# Swapping side chains on a minibinder for XisI

The target is the XisI protein from Bacteroidota.

Target sequence: MAKALKYEKAIINFLNEYSQIKPYGFKNVNNQVIIDKKNQHYQLIRVGWHERKHVHYAVFHFDIIDGKIWIQQNRTDRPVVDELVELGIPEKDIVVACFTPVEMPEQAAA

Starting minibinder: MSIEEKRRLLELAKENQSKGRERIEMIIKFAAAQKDVPEIHQAAVEYLEELIEEGLLSPEIQEKVRALNQ

A model of the two together, with the target as the first chain:
Amino acid sequence: MAKALKYEKAIINFLNEYSQIKPYGFKNVNNQVIIDKKNQHYQLIRVGWHERKHVHYAVFHFDIIDGKIWIQQNRTDRPVVDELVELGIPEKDIVVACFTPVEMPEQAAA
Amino acid sequence: MSIEEKRRLLELAKENQSKGRERIEMIIKFAAAQKDVPEIHQAAVEYLEELIEEGLLSPEIQEKVRALNQ
Repeated sequence: MAKALKYEKAIINFLNEYSQIKPYGFKNVNNQVIIDKKNQHYQLIRVGWHERKHVHYAVFHFDIIDGKIWIQQNRTDRPVVDELVELGIPEKDIVVACFTPVEMPEQAAA
Repeated sequence: MSIEEKRRLLELAKENQSKGRERIEMIIKFAAAQKDVPEIHQAAVEYLEELIEEGLLSPEIQEKVRALNQ
């Protein structure tokens, strides 16, 4: 669908722009943008070495499933849902994957 | 709420990684509320500092995290 091509372009542009932000203090860790257009999987991962430990994790992971953008991973403080809505993507077409709903009490003192 | 229950809440917030800024700000508020429980406060602050070291937080959020140590 033409809608899916619009959503894909928005995701790829976002990932490419974010990939310009280098991991501070992690000289041997790089951002890699991974695009599988055929299956509609889109990731930004970090791969490399920090203090003799291998680093490998997803910073962002988006899927397009049945015409909707699924946010599977966002390790950052970016308000991705709001940013996609500002680009004209309806909120009903954006799904935030959530394993466990949580509300942290502000007064959880002993 | 026991220290163990507070640790579980922190781990659940960490697992909710798809929410972005909302998750981060919730963890910051939790850390501030736990200043009198050093074990929990330190665990939350250390997590946030790891995210800063990895370059995952904006300068604005970094300032909020630094304020937790004041």

All structures and outcomes here are computed predictions about the interface, not measurements.

## 1. Does p.Leu12Tyr + p.Lys19Met + p.Ser58Ala enhance the binder's predicted affinity?

No, predicted affinity is diminished, so the starting sequence remains the working design. Binder Leu12 rests on target Val102, binder Lys19 grazes target Val96 and Cys98, and binder Ser58 hydrogen-bonds to target Asp77 through both backbone and side chain. Alanine lacks serine's hydroxyl, which may matter, but the variant has no reliable pose to inspect.

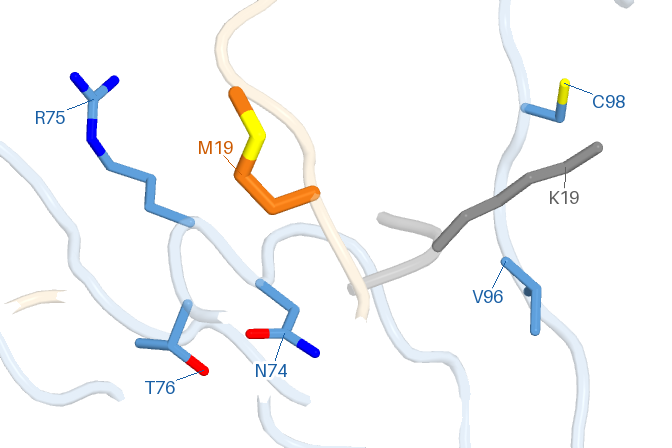
The p.Lys19Met swap laid onto the earlier pose, with the old side chain gray, the new one orange and target residues, including Val96 and Cys98, blue. Each close-up shows one of several predicted models, with close polar atoms joined by dashes; some don't hold up in repeat predictions, and the text doesn't count them.

## 2. Does p.Leu9Ala + p.Arg23Val + p.Leu57Phe cost us any binding?

Yes, predicted binding drops, and the swaps are discarded. Binder Leu9 brushes the target around Met104, binder Arg23 hydrogen-bonds to the backbone of target Arg75, and binder Leu57 lies against target Asp77. Valine cannot supply arginine's bond, one possible reason the variant finds no convincing placement.

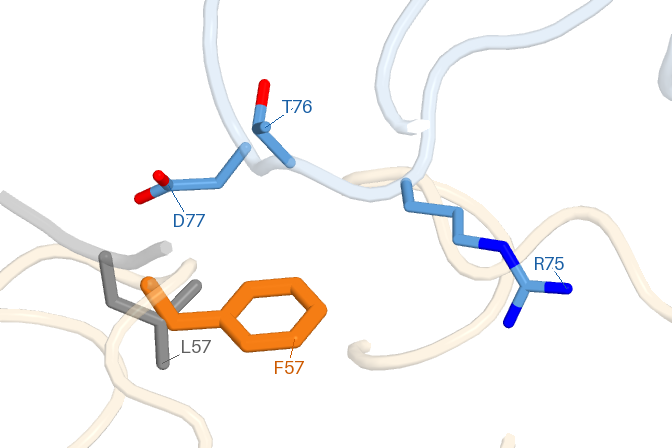
The p.Leu57Phe swap beside target Arg75, Thr76 and Asp77.

## 3. Would p.Gln17Phe + p.Glu53Asp + p.Gly55Tyr + p.Leu57Tyr mature affinity?

No, it sharply erodes predicted affinity, and the working design stands. Binder Gln17 hydrogen-bonds to target Gln73 and Arg75, which a phenylalanine side chain cannot do. Binder Glu53 and Leu57 touch target Phe26 and Asp77 respectively, while binder Gly55 sits near target Tyr24. The added rings may crowd the binder's loops, though no dependable pose confirms this.

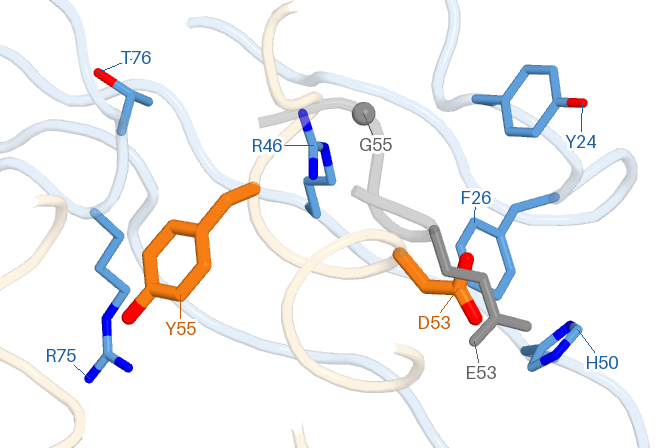
The p.Glu53Asp + p.Gly55Tyr swaps near target Tyr24, Phe26 and Arg46.

## 4. How would p.Gln17Glu + p.Arg23Tyr + p.Phe30Leu change the interaction?

It is predicted to weaken it, so nothing carries forward. Binder Gln17 and Arg23 both hydrogen-bond to target Arg75, and binder Phe30 covers target Met104 and Ala108. The variant's placement is uncertain, but altered hydrogen bonding or a smaller hydrophobic side chain could be responsible.

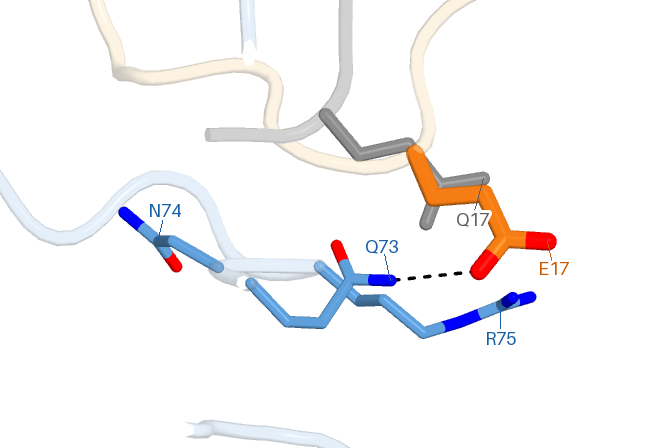
The p.Gln17Glu swap beside target Gln73, Asn74 and Arg75.

## 5. Does p.Lys19Phe + p.Glu53Leu + p.Glu54Asp + p.Ile61Leu enhance affinity over the working design?

No, modelled affinity is greatly diminished, and we keep the working design. Binder Glu53 and Glu54 lean on target Phe26, with the latter also bonding to target Arg46 and Tyr57. Aspartate may be too short to reach that tyrosine. Without a trustworthy pose, changes at binder Lys19, near target Val96, and binder Ile61, against target Asp77, remain suspects too.

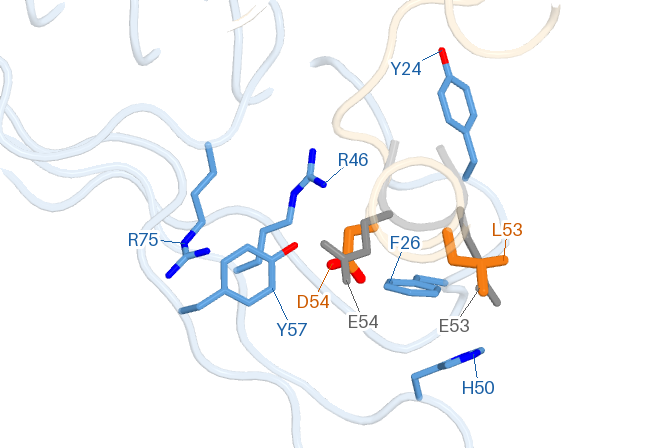
The p.Glu53Leu + p.Glu54Asp swaps near target Phe26, Arg46 and Tyr57.

## 6. Does p.Leu9Trp + p.Ser18Gly + p.Leu56Val + p.Ile61Thr cost us any binding?

No, it gains predicted binding and becomes the working design. Binder Thr61 hydrogen-bonds to target Asp77, where isoleucine only made contact, and a hydroxyl plausibly suits that carboxylate better. Binder Gly18 bonds to the backbone of target Ala97 through its own backbone, replacing serine's bond. The smaller binder Val56 keeps target Thr76 and Asp77 but releases Arg46 and Val59. Binder Trp9 only skims the surface.

Elsewhere, binder Lys19 and Leu51 settle onto target Val96 and Arg75 respectively, while binder Ala13 leaves target Met104 and binder Arg21 loses its bond to target Asp77. No single swap can claim the gain.

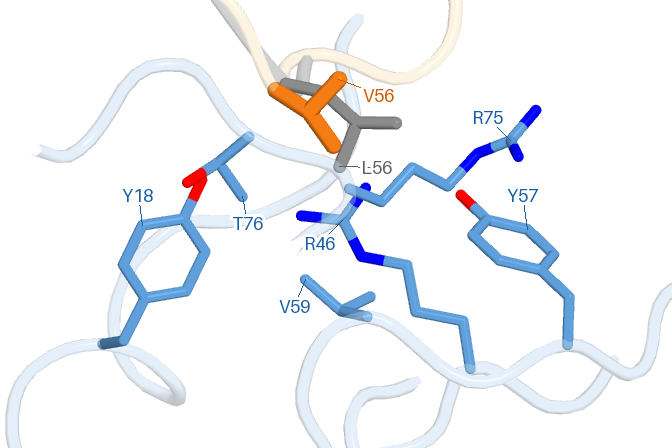
The p.Leu56Val swap among target Arg46, Val59 and Thr76.

## 7. Would p.Asn16Ile + p.Tyr47His + p.Gly55Val + p.Val56Leu count as affinity-maturing?

No, computed affinity erodes badly, and the set is dropped. Isoleucine cannot reproduce the bond from binder Asn16 to the backbone of target Phe99, and valine may strain the binder loop at Gly55. Binder Tyr47 only grazes target Arg75, and Leu56 restores the starting residue, so these seem less likely causes. No credible pose settles the matter.

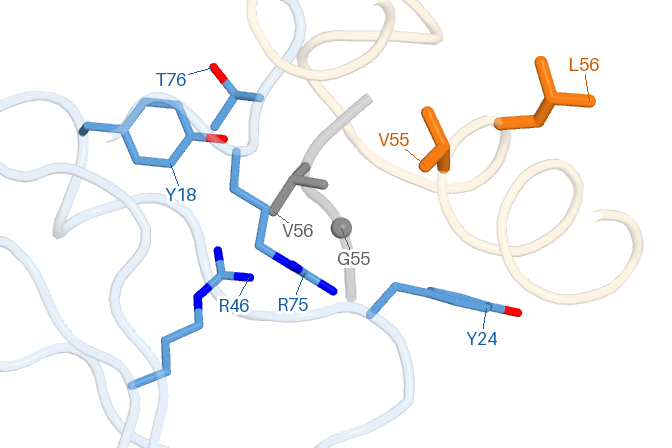
The p.Gly55Val + p.Val56Leu swaps laid onto the earlier pose, near target Tyr24, Arg46 and Thr76.

## 8. How would p.Gln17His + p.Gly18Met + p.Glu53Tyr change the interaction?

It would weaken the modelled interaction, so the working design stays. Binder His17 preserves glutamine's contacts with target Gln73 and Asn74, and binder Tyr53 adds bonds to target Gly25 and His50. Binder Met18, however, trades glycine's backbone bond to target Ala97 for packing against Ala97 and Cys98. Binder Lys19 and Glu54 also lose packing on target Val96 and Tyr57 respectively. These losses may outweigh the additions.

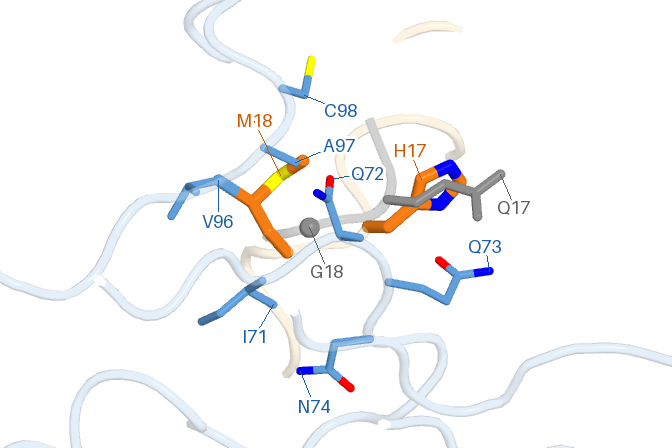
The p.Gln17His + p.Gly18Met swaps near target Gln73, Asn74, Ala97 and Cys98.

## 9. Does the p.Asn16Gln variant show enhanced affinity?

Yes, predicted affinity is enhanced, and the swap joins the working design. Binder Asn16 touched target Cys98 and bonded to the backbone of Phe99. One methylene longer, glutamine bonds to the backbone of target Thr100 and rests on Val102. Binder Trp9 also gains packing on target Glu103 and Pro105, plus a bond to the Glu103 backbone. The longer amide probably helps seat this target loop against the binder's first helix.

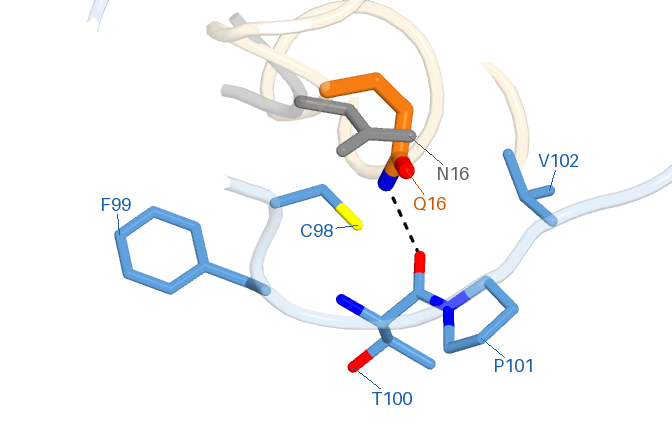
The p.Asn16Gln swap along target Cys98 through Val102.

## 10. Does p.Leu12Asn + p.Arg23His + p.Ser58Thr cost us anything?

Yes, much of the predicted binding is lost, and the swaps are set aside. Binder Arg23 bonds to the backbone of target Asn74 and Arg75, which histidine may not reach. Threonine keeps the hydroxyl of binder Ser58 but adds a methyl beside target Asp77, while binder position 12 turns polar near target Val102. With the pose unresolved, any could contribute.

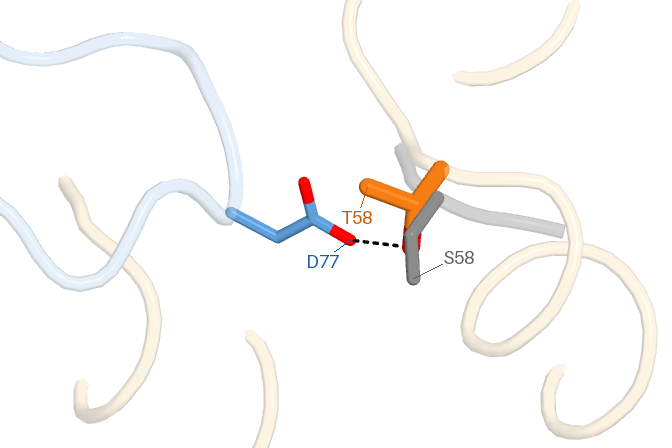
The p.Ser58Thr swap beside target Asp77.

## 11. Would p.Gln16Asn + p.Lys19Tyr + p.Lys29Arg + p.Ser58Ile mature affinity?

No, expected affinity erodes steeply, and the working design holds. Binder Asn16 touches target Phe99 but gives up Thr100 and Val102, and binder Trp9 loses target Val102 and Glu103, much like step 9 in reverse. Binder Ile58 keeps the backbone bond to target Asp77 but lacks serine's hydroxyl bond. Binder Tyr19 exchanges target Cys98 for Phe99, and binder Arg29 makes no lasting contact. The missing hydrogen bonds are a likely cause.

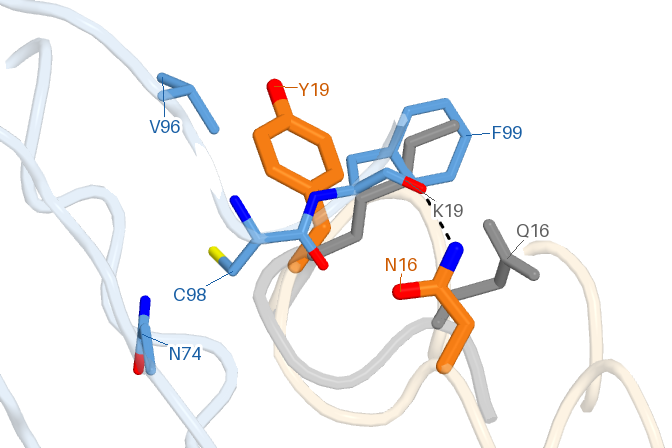
The p.Gln16Asn + p.Lys19Tyr swaps near target Val96, Cys98 and Phe99, with the old binder laid onto the new pose.

## 12. How would p.Arg23Glu + p.Phe30Leu + p.Val56Ile change the interaction?

It is predicted to weaken it greatly, and none is kept. Glutamate reverses the charge of binder Arg23 and cannot donate its bonds to the target backbone. The binder also loses the Phe30 ring over target Met104 and Pro105, and gains bulk beside target Thr76. The lost donor is a plausible cause, though the variant cannot be placed reliably.

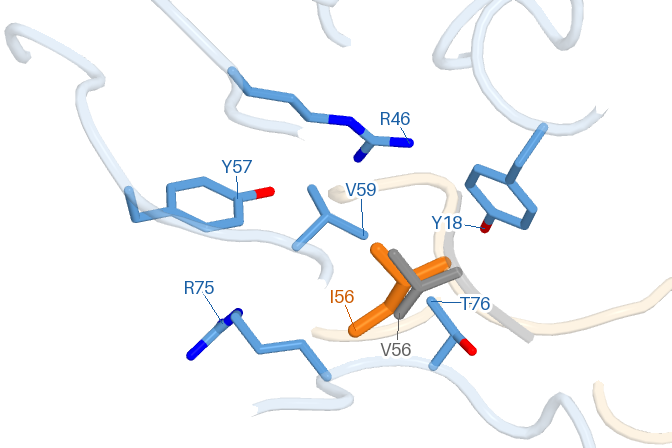
The p.Val56Ile swap among target Arg46, Val59 and Thr76.

## 13. Does the p.Met1Gln variant show enhanced affinity?

No, predicted affinity is comparable, and Met1 stays. The binder's first residue moves from target Pro105 to Gln107, and binder Trp9 loses its packing on target Glu103. Chain ends are often mobile, which may explain why the exchange matters so little.

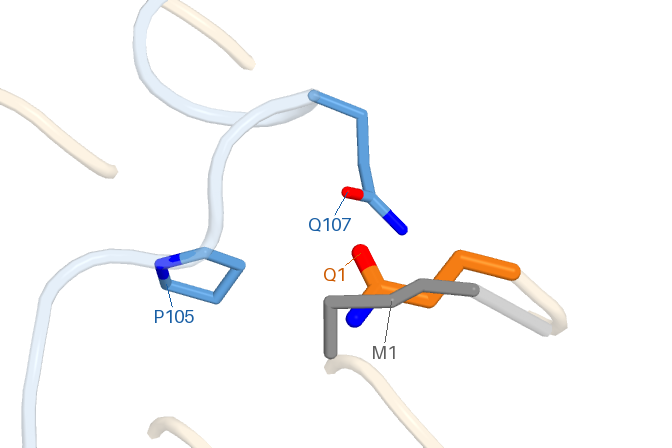
The p.Met1Gln swap near target Pro105 and Gln107.

## 14. Does p.Trp9Ile + p.Gln16Tyr + p.Arg21Gln + p.Phe30Met cost us any binding?

Yes, modelled binding falls heavily, so we move on without it. Binder Trp9 and Phe30 both lay against target Met104 and Pro105, and neither replacement holds a steady contact. Binder Tyr16 touches target Cys98 but loses the Thr100 bond, while binder Gln21 retains target Asp77 and Pro79.

The pose shifts, giving binder Glu54 and Gly55 new backbone bonds but breaking the one between binder Gly18 and target Ala97. A looser hold on the target from Ala97 to Pro105 may explain the drop.

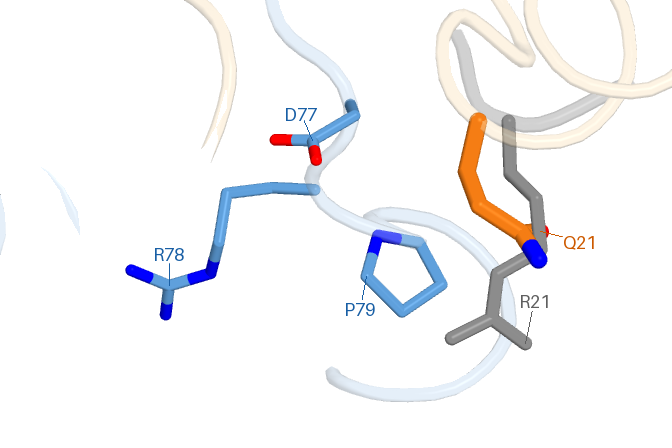
The p.Arg21Gln swap beside target Asp77, Arg78 and Pro79.

## 15. Would p.Lys19Val + p.Lys29Val + p.Glu54Val be an affinity-maturing change?

No, it severely erodes predicted affinity and is dropped. Binder Glu54 forms a salt bridge with target Arg75 while resting on Phe26 and Tyr57, and uncharged valine cannot replace that pairing. Shortening binder Lys19 may also sacrifice target Val96 and Cys98, whereas binder Lys29 hardly reaches target Met104. These remain inferences, since no clear pose emerges.

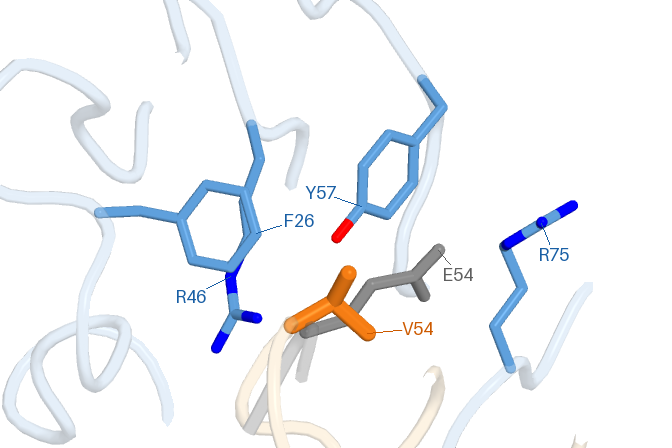
The p.Glu54Val swap among target Phe26, Arg46, Tyr57 and Arg75.

## 16. How would p.Leu12Ile + p.Arg23Leu + p.Phe30His + p.Gln62Met change the interaction?

It would greatly weaken the computed interaction, leaving the working design in place. Binder Leu12 and Gln62 make only glancing contacts, and histidine puts a more polar ring beside target Met104. Leucine removes the bonds from binder Arg23 to target Asn74 and Arg75. Once again, a set replacing that arginine has no dependable pose.

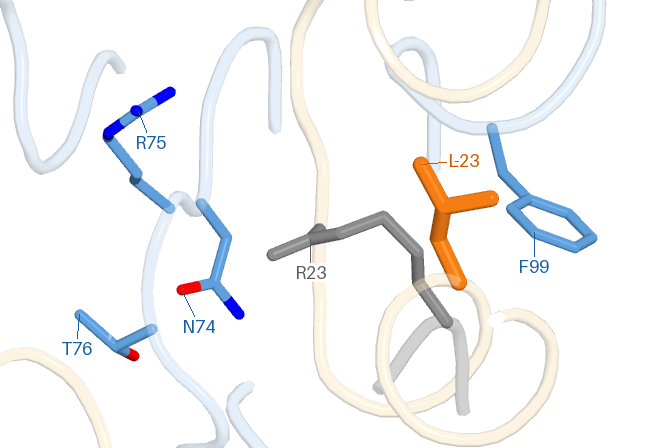
The p.Arg23Leu swap near target Asn74, Arg75 and Phe99.

## 17. Does p.Gln17Glu + p.Lys29Phe + p.Ile52Phe + p.Glu53Arg enhance affinity?

No, predicted affinity is much diminished, and the set is discarded. Binder Glu17 keeps the backbone bond to target Asn74 and touches Gln73, binder Phe29 gains packing on target Met104, and binder Phe52 stays peripheral. Binder Arg53 gives up target Phe26 and His50 for a backbone bond to Gly25. Binder Trp9, Phe30 and Leu57 lose packing on target Glu103, Met104 and Asp77 respectively, so the damage may be spread out.

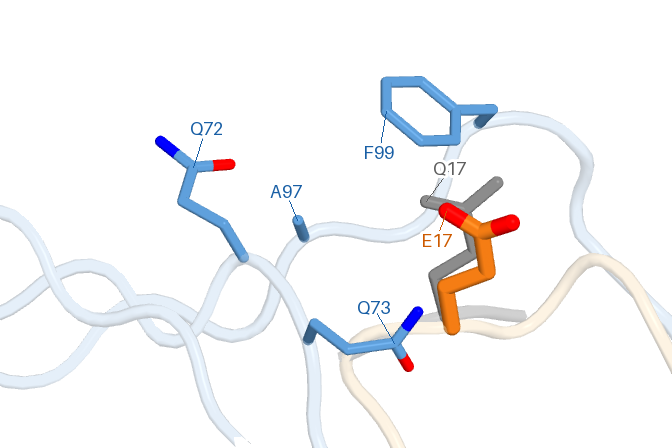
The p.Gln17Glu swap near target Gln73, Ala97 and Phe99.

## 18. Does p.Glu53Tyr cost us anything?

No, predicted binding holds, but without a gain Glu53 stays. Tyrosine keeps glutamate's contact with target Phe26 and its bond to His50, adding packing on that histidine. Binder Met26 gains target Met104, while binder Trp9 loses packing on target Glu103. This neutral result suggests that the loss in step 8 came from binder position 17 or 18, although the background differs slightly.

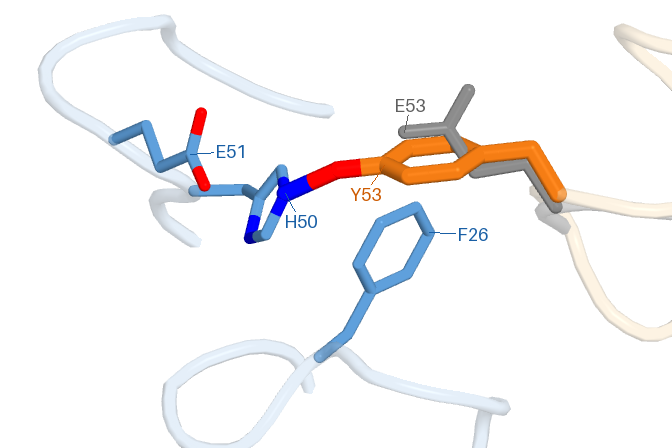
The p.Glu53Tyr swap beside target Phe26, His50 and Glu51.

## 19. Would p.Gln17Pro + p.Met26Leu + p.Gly55Ser mature affinity?

Yes, it matures predicted affinity, and all three swaps are kept. Binder Pro17 retains the backbone bond to target Asn74 and nestles against Ala97, Cys98 and Phe99, perhaps also stiffening its own loop. Where glycine made little contact, binder Ser55 bonds to the backbone of target Lys22 and Tyr24 and touches Pro23. Binder Leu26 gives up target Val102, which binder Leu12 now covers.

Binder Gln16 moves its bond from target Thr100 to Phe99, binder Arg21 gains a backbone bond to target Thr76, and binder Glu53 loses its bond to target His50. The loop swaps look helpful, but neither is tested alone.

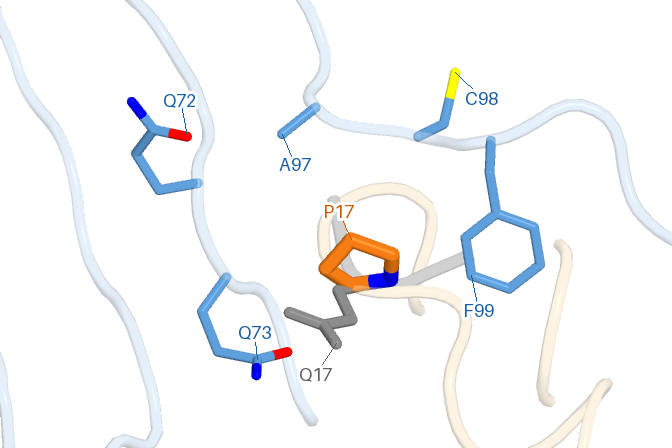
The p.Gln17Pro swap beside target Ala97, Cys98 and Phe99.

## What XisI wants from a binder

Step 19 gives the best design overall, with a confidently modelled interface and far better predicted binding than the start.

Final sequence: MSIEEKRRWLELAKEQPGKGRERIELIIKFAAAQKDVPEIHQAAVEYLEELIEESVLSPETQEKVRALNQ

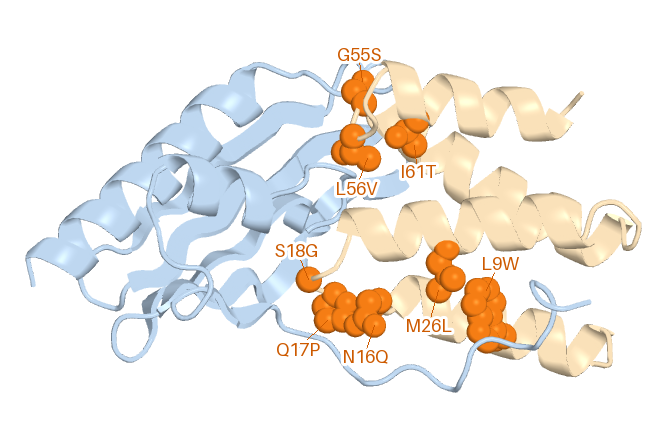
The final complex, with the target pale blue, the binder pale orange and side chains that differ from the start as orange spheres.

The predictions favor polar partners for the target loop from Asn74 to Asp77. Binder Arg23 donates hydrogen bonds to its backbone, binder Glu54 pairs with target Arg75, and the small hydroxyl side chains of binder Ser58 and Thr61 meet target Asp77. Nearby, binder Arg21 forms a salt bridge with target Asp82.

Along target Val96 to Pro105, they favor a binder with a long amide at position 16, a compact Pro17 and Gly18, lysine at 19 and a broad aromatic ring at 9. Only Gln16 has its benefit isolated. In the binder's other loop, they favor a small hydrogen-bond donor at 55 and valine at 56. Binder positions 1 and 53 tolerate glutamine and tyrosine respectively.

The predictions disfavor replacing binder Lys19, Arg23, Glu54 or Ser58, or putting bulky or branched side chains at binder positions 18 and 55. Every such variant fares worse, though always alongside other swaps, so these warnings rest on recurring patterns rather than isolated effects.